What is the target? It is a large polyvalent protein associated domain-containing protein from Paenibacillaceae, and the chain shown may be only one domain of it. The binder is a nanobody, a single antibody domain that reaches its target mainly through three loops, CDR1 to CDR3. Both chains are numbered sequentially from their first residue.

Target sequence: MHYESSTETAKKIRAALRRAFPGQTFSVRSSADSVSVSWEDGPFVPDVEDVLHAFQSYETRRSSGEDRREAVGYGWEGRRIVGAQYLRTSRRLSAARRARVAERLAEQGVSIQDATKPLLLAAEREIIQQQAHSVLEQMEAWEAAWSEYMHRLRQLEDLEAQGRYGYQLRMPRAALGRATQRLRALDPDFCRRLHI

Starting nanobody sequence: EVQLVESGGGLVQPGGSLRLSCAASGYTFSGLVLGWYRQAPGKGREFVAAITNDGRTKYADSVKGRFTISRDNSKNTVYLQMNSLRAEDTAVYYCAAVTVYAPGSFYWGQGTQVTVSS

Structure prediction before any mutation:
Amino acid sequence: MHYESSTETAKKIRAALRRAFPGQTFSVRSSADSVSVSWEDGPFVPDVEDVLHAFQSYETRRSSGEDRREAVGYGWEGRRIVGAQYLRTSRRLSAARRARVAERLAEQGVSIQDATKPLLLAAEREIIQQQAHSVLEQMEAWEAAWSEYMHRLRQLEDLEAQGRYGYQLRMPRAALGRATQRLRALDPDFCRRLHI
Amino acid sequence: EVQLVESGGGLVQPGGSLRLSCAASGYTFSGLVLGWYRQAPGKGREFVAAITNDGRTKYADSVKGRFTISRDNSKNTVYLQMNSLRAEDTAVYYCAAVTVYAPGSFYWGQGTQVTVSS
């Protein structure tokens, strides 16, 4: 088996989380034997733990009167790697998300102080469901934004082909600029790849 | 990075059917809203259909009643069943994904050609 420090495990975990949850900020901290991952809002704990399972190199082995951590390693680039002994997660709600959860619970006649954990999770899942529905709106809006960008680009190109220049292109350039900003707001990576 | 790979495109006669598939990787599939767009030669990229992580769907008016979007979370795959195909459905079809937890970023597949012709 190939041994690595918890810091080396943490670097791999940080990269894996960036790939799995683009745009989500994680705090990935290592100690002598542990990697701790914390984040605010965002994906639920099981989804993050599914990513972390690829880096689990220890298993708990039950024996008479005690539990033991046994190094079994994880597969990485054709090697068995033994890294951090413990992988931990901690998810917290932002003040804004907690307020929205409290509002959702109040609509059901429940104070957040009195809510069970399942009720809290259900309320938050409804908020996430509303976000997913907003994404459906964004996906439709993408077509409109792209069509507007292409229209303004073609319009500017046609004017340039007619020999227009300088001041004559000021308004068409401004219109293209606004269309570009809308498209960048919806799909920045697409714009970056096309040099827009 | 979310990676999307389309398959199932081809040549089909008017009135025929095709089923497109898009396999997603590099992200927790349950955190994606997935959809299909299409682009015909000389035209803009048009929204076709999308499906949320909990199964709510949205369709362009031009495909309602003929196309069905679905997802299989155990296979990390989204499907587009296209029935009653018409010549105007001819296009390159693109799979797209947007993350629920981190707003604003689209991820695109490479596209698959669908040709509807006699």

Where does the nanobody sit? Its main footing is a target helix that offers greasy A132, V135, L136 and M139 beside acidic E137, E140 and E143. Target loops around F21 to Q24 and G42 to F44 form a second side, with D47 close by. In the starting design, the binder's V33 and V98 cover the greasy stretch, K58 forms a salt bridge with E137 and E140, and F106 reaches M139 and W142.

How firm is all this? Every structure, contact and ranking here is computed, and no experiment has checked any of them.

### Y27T, V98I and T99E

What happens when Y27T in CDR1 joins V98I and T99E in CDR3? Predicted affinity stays about level, so the parent sequence is unchanged. Y27 lies against the target's A20, F21 and P22, while T27 only grazes P22 and G23. I98 keeps V135 and M139 and adds Q138; E99, like T99, makes only slight contact. Isoleucine is as greasy as valine, which probably explains why it fits here.

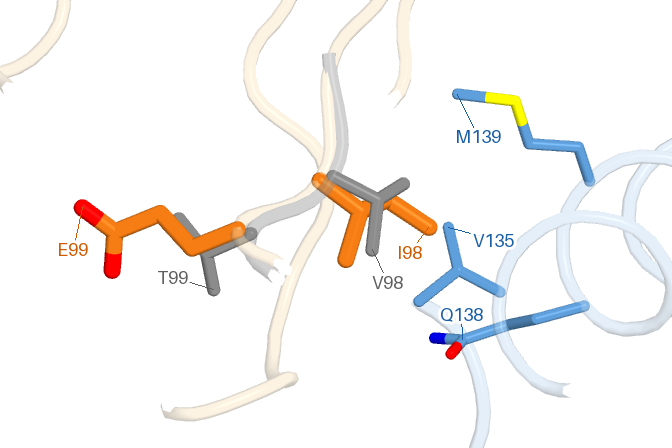
V98I and T99E beside the target's V135, Q138 and M139, with the old binder laid onto the new pose; old side chains are gray, new ones orange and target residues blue. Dashes in these pictures mark polar contacts in a single prediction; the text follows the consensus of the predictions, so the two can differ.

### A96V and V100G

Can CDR3 take A96V together with V100G? This design underperforms by a wide margin in silico, and neither swap is kept. In the parent sequence, A96 lightly touches the target's M139, while V100 rests on A132 and its backbone hydrogen-bonds to Q131. The model finds no dependable pose for the new design, so its contacts can't be read. Glycine has no side chain, so lost greasy surface at 100 may contribute, but A96V could matter as much.

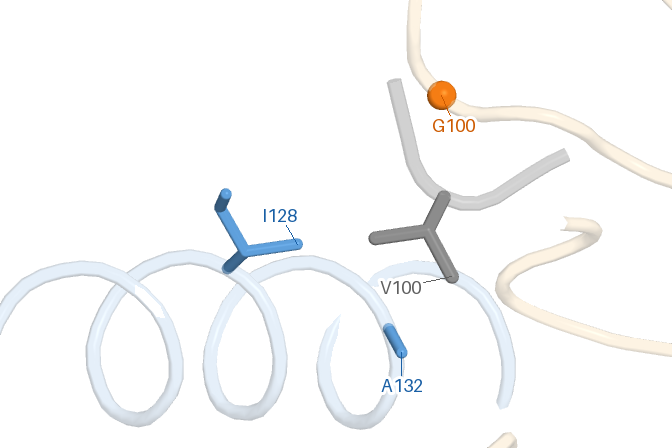
V100G beside the target's I128 and A132.

### G35L, V98A and A102L

How does the parent sequence respond to G35L, V98A and A102L at once? Predicted affinity decreases sharply, and all three are dropped. Before the swaps, V98 sits against the target's V135 and M139, G35 just meets M139, and A102 lies near P22 and G23. Again no reliable pose emerges. Alanine offers less greasy surface than valine, a plausible part of the loss, though the three swaps can't be told apart.

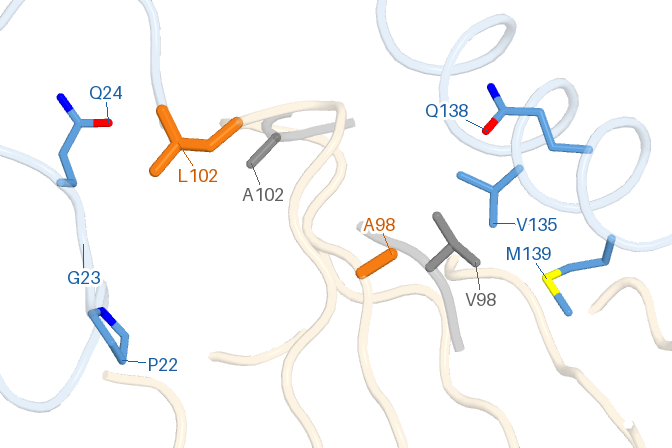
V98A and A102L beside the target's P22, G23, Q24, V135, Q138 and M139.

### A96M and F106L

What if A96M is paired with F106L? In silico, the design underperforms the parent sequence by a large margin and is set aside. F106 originally spans the target's M139, W142, L186 and D187, whereas A96 has only a light touch on M139. With no trustworthy pose, the new contacts stay unknown. Leucine lacks phenylalanine's aromatic ring, which may cost contact here, but A96M remains an equal suspect.

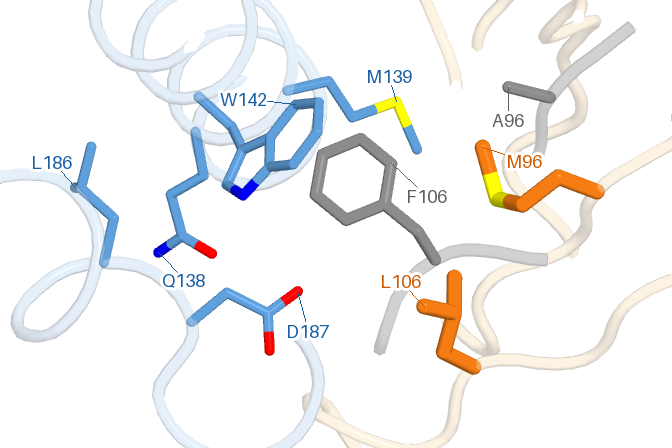
F106L and A96M beside the target's Q138, M139, W142, L186 and D187.

### Y101F and S105T

Does CDR3 need the hydroxyl of Y101, tested here by Y101F alongside S105T? Predicted affinity barely moves, and the parent sequence stays. Y101 rests on the target's G42 and P43 and hydrogen-bonds to D47; F101 keeps the first two contacts and loses the bond. S105 brushes L186, P188 and D189, while T105 brushes only D189. The aromatic contact probably matters more at 101 than the hydrogen bond.

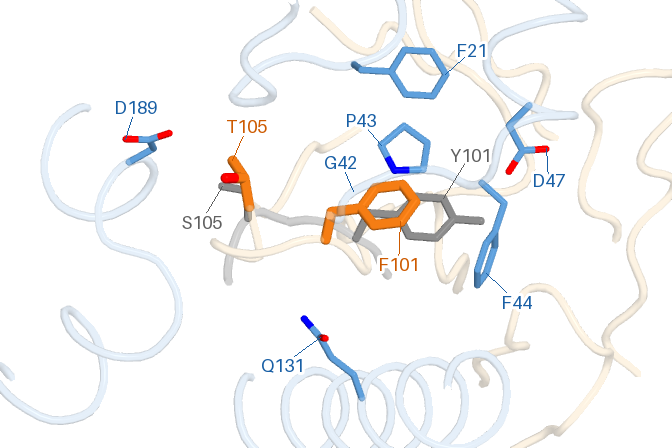
Y101F and S105T beside the target's F21, G42, P43, F44, D47, Q131 and D189.

### A96G and G104W

Is there room for G104W when A96G is made too? The design underperforms heavily in silico, so both positions revert. G104 lightly touches the target's Q138, A185, L186, D187 and P188, and A96 has its slight contact with M139. The model gives no dependable placement for either new residue. Tryptophan is far bulkier than glycine and may simply not fit, although A96G is not ruled out as a cause.

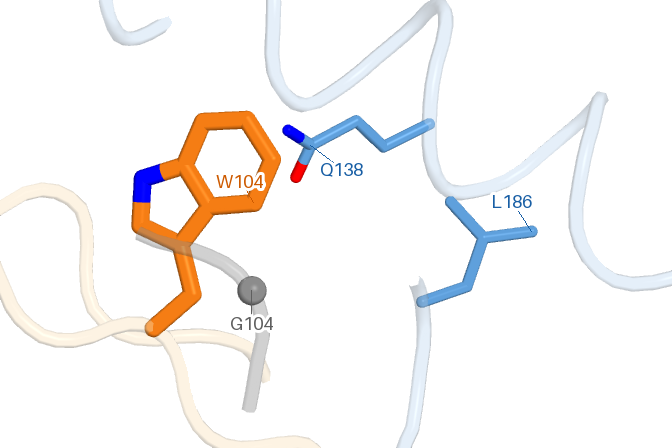
G104W beside the target's Q138 and L186, with the variant laid onto the earlier design's pose.

### V98I and Y101L

Could leucine replace the tyrosine at 101, with V98I alongside Y101L? Predicted affinity decreases, and the parent sequence carries on unchanged. L101 leaves the target's G42, P43 and D47 and leans on I128 instead. I98 still covers V135 and M139, but R56 loses L136; V100 gains Q131 and W108 gains F190. V98I also appears in the first design, which ranks level, so Y101L is the likelier cause, probably through its lost loop contacts.

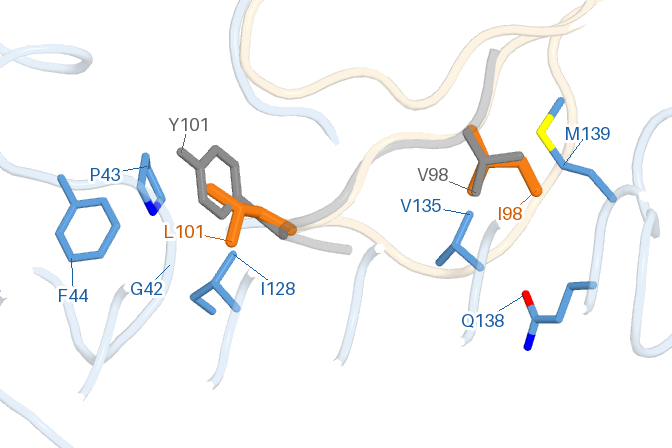
Y101L and V98I beside the target's G42, P43, F44, I128, V135, Q138 and M139.

### S30T and A102N

What do S30T and A102N bring to the edge of the interface? There is no real change in predicted affinity, and neither swap is adopted. S30 only skims the target's D47, and T30 has no lasting contact. N102 does more than A102: it rests on G23 and hydrogen-bonds to Q24. Meanwhile K58 loses its contact with L136, which may offset the polar gain.

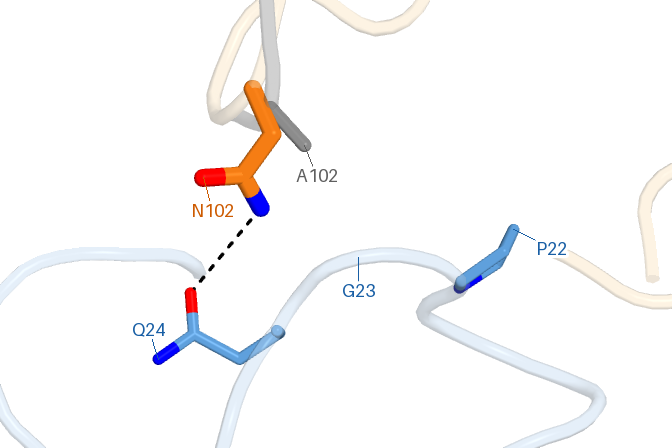
A102N beside the target's P22, G23 and Q24.

### T28A and Y101F

How does Y101F behave when T28A accompanies it? The design performs on a par with the parent sequence in silico, so nothing is carried forward. T28 sits against the target's D47, whereas A28 turns up against F21. F101 again keeps G42 and P43 without the bond to D47. Alanine's small greasy side chain is compatible with F21, a likely reason the swap is tolerated.

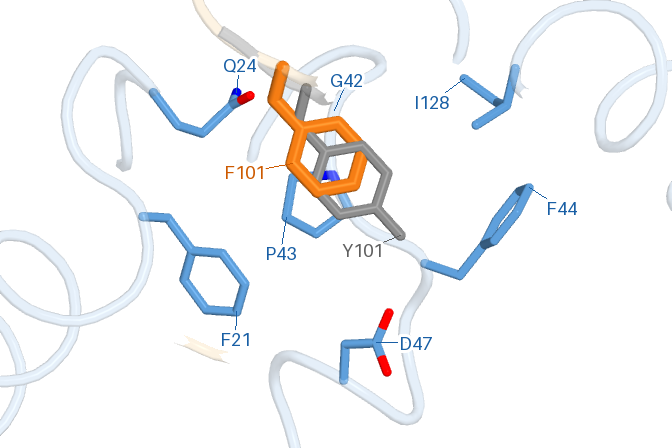
Y101F beside the target's F21, Q24, G42, P43, F44, D47 and I128.

### G31Y and Y101F

What if G31Y gives CDR1 a large side chain while Y101F changes CDR3? Predicted affinity increases, and both swaps enter the parent sequence. G31 has no lasting contact. Y31 meets the target's F21, P43 and D47, and its side chain hydrogen-bonds to D47 and to the backbone of F44. F101 keeps G42 and P43 and adds I128. Since Y101F ranks level in two earlier pairs, G31Y probably supplies most of the gain, offering both an aromatic ring and a polar group.

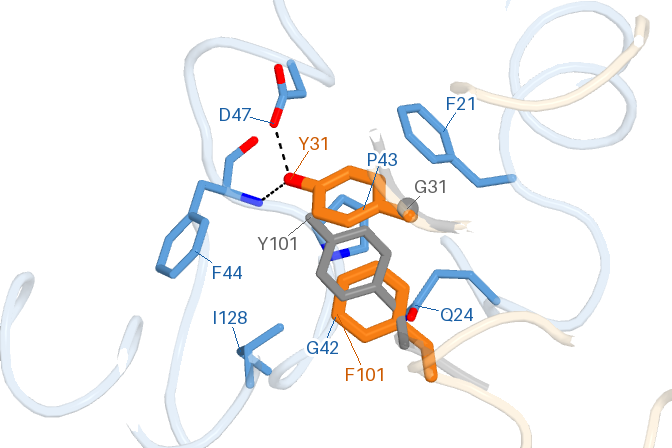
Y101F and G31Y beside the target's F21, Q24, G42, P43, F44, D47 and I128.

### Y31I and T99Q

Will a greasy but non-aromatic residue do at 31, with Y31I and T99Q made together? The design underperforms in silico, and Y31 and T99 remain. I31 keeps none of Y31's contacts with the target's F21, P43, F44 and D47, and Q99 loses a faint touch on V135. V98 also loses M139, and V100 its backbone bond to Q131. New contacts from F29, L32 and S105 don't make up for this. Isoleucine's side chain can't hydrogen-bond, a probable part of the loss.

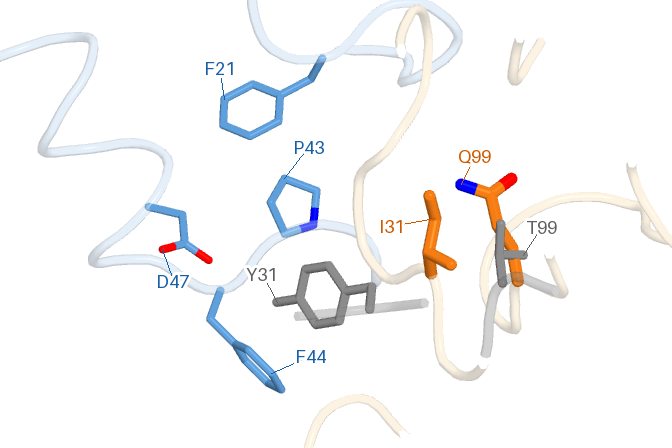
Y31I and T99Q beside the target's F21, P43, F44 and D47.

### G35L and N53D

Can G35L work with a different partner, N53D? Predicted affinity decreases, so the parent sequence keeps G35 and N53. L35 does gain firm contact with the target's M139. Around it, though, V33 loses M139, and Y37 gives up W142 and its bond to M139's backbone for one to E143. D53 loses N53's hydrogen bond to Q129, while D54 gains one to H133. Leucine's bulk probably disturbs its neighbors, but N53D's share is unresolved.

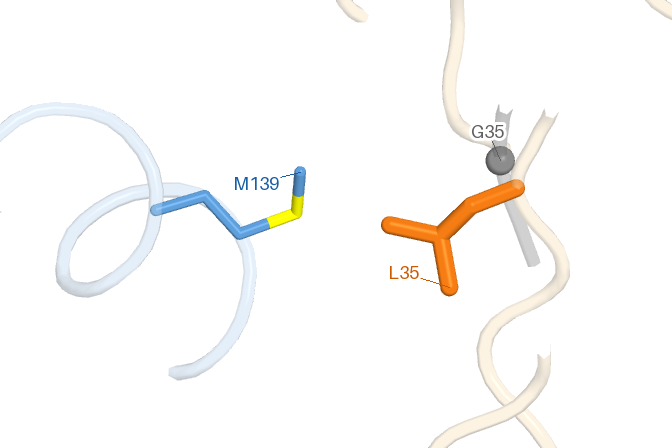
G35L beside the target's M139.

### Y27L, R56L and F101M

What becomes of the interface when Y27L, R56L and F101M all add flexible greasy side chains? Predicted affinity is essentially unchanged, and the parent sequence holds. L27 keeps the target's P22 but not A20 or F21. L56 still covers H133 and L136 without R56's hydrogen bond to H133. M101 retains G42 and P43 but loses I128, and A50 loses M139. The remaining greasy contact probably compensates for what is lost.

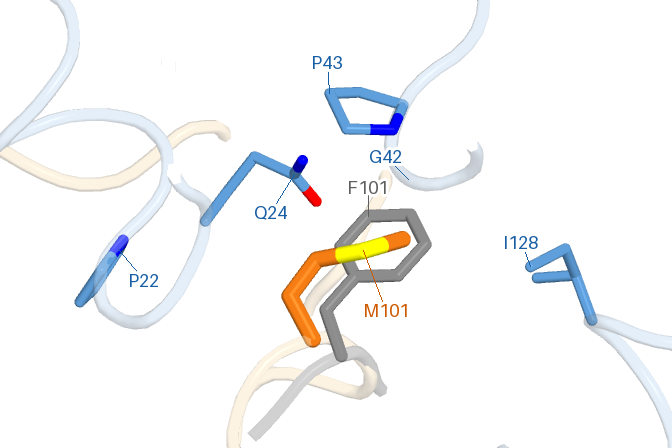
F101M beside the target's P22, Q24, G42, P43 and I128.

### T28G and L32Y

How does CDR1 respond to T28G and L32Y together? The design outperforms the parent sequence in silico, and both swaps are carried forward. T28 shares a backbone-to-backbone hydrogen bond with the target's A20; G28 only skims A20 and F21. L32 has no lasting contact, while Y32 lightly meets R19, A20 and P22. Y27 shifts from F21 and P22 to D50 and V51, Y31 adds I128, and E46 loses E143. These mixed contacts don't clearly explain the gain.

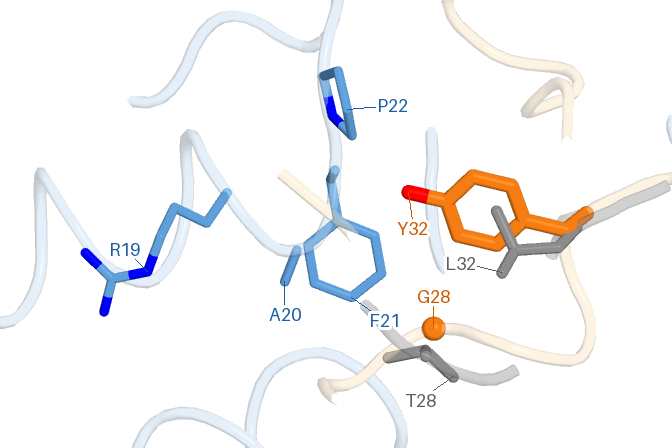
T28G and L32Y beside the target's R19, A20, F21 and P22.

### D54E, T99S and V100I

What do three modest changes, D54E, T99S and V100I, do together? Predicted affinity increases again, and all three join the parent sequence. E54 settles against the target's Q129, which D54 only brushes. S99 gains firmer contact with P22, and I100 adds I128 to V100's Q131 and A132. E46 regains E143, while Y31 loses I128. Isoleucine's larger greasy surface probably helps, but the three contributions can't be separated.

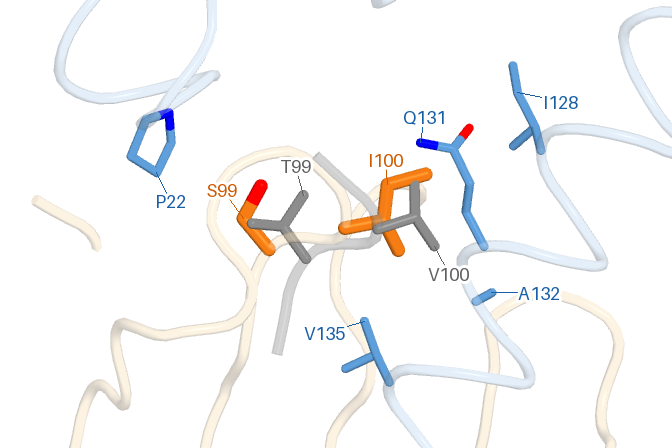
V100I and T99S beside the target's P22, I128, Q131, A132 and V135.

### The best design

Which design finishes on top? It is the last one, carrying T28G, G31Y, L32Y, D54E, T99S, V100I and Y101F, with predicted affinity far above the starting design's.

Final nanobody sequence: EVQLVESGGGLVQPGGSLRLSCAASGYGFSYYVLGWYRQAPGKGREFVAAITNEGRTKYADSVKGRFTISRDNSKNTVYLQMNSLRAEDTAVYYCAAVSIFAPGSFYWGQGTQVTVSS

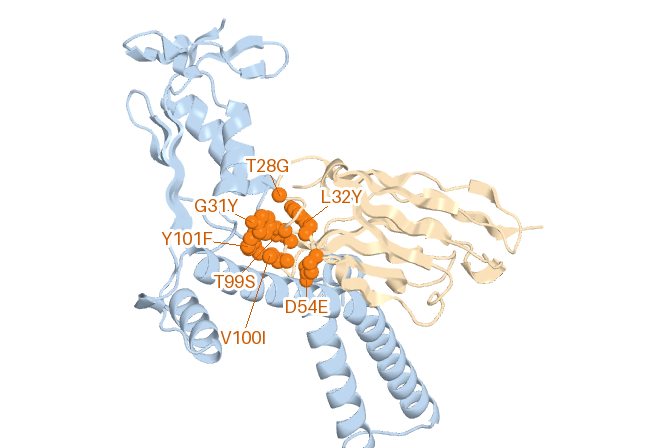
The whole final complex, with the target pale blue, the binder pale orange and the side chains that differ from the start as orange spheres.

### What this target wants

What should a binder bring to this site? The predictions favor greasy side chains over the target's A132, V135, L136 and M139: V33, valine or isoleucine at 98, and isoleucine at 100. K58 suits the acidic E137 and E140, though no swap tests it.

Which loop contacts matter? Tyrosine at 31 has the strongest support, since a design gains when it arrives and another loses when it leaves, each time with a partner swap. At 101, phenylalanine, tyrosine and methionine all keep the target's G42 and P43; leucine loses them and looks best avoided.

Where is caution due? A96 is worth keeping: valine, methionine and glycine there all occur in designs that fall sharply, though never alone. G35L appears in two losing designs, and G104W and F106L in one each, all with other swaps. Positions 27, 28 and 56 look more forgiving.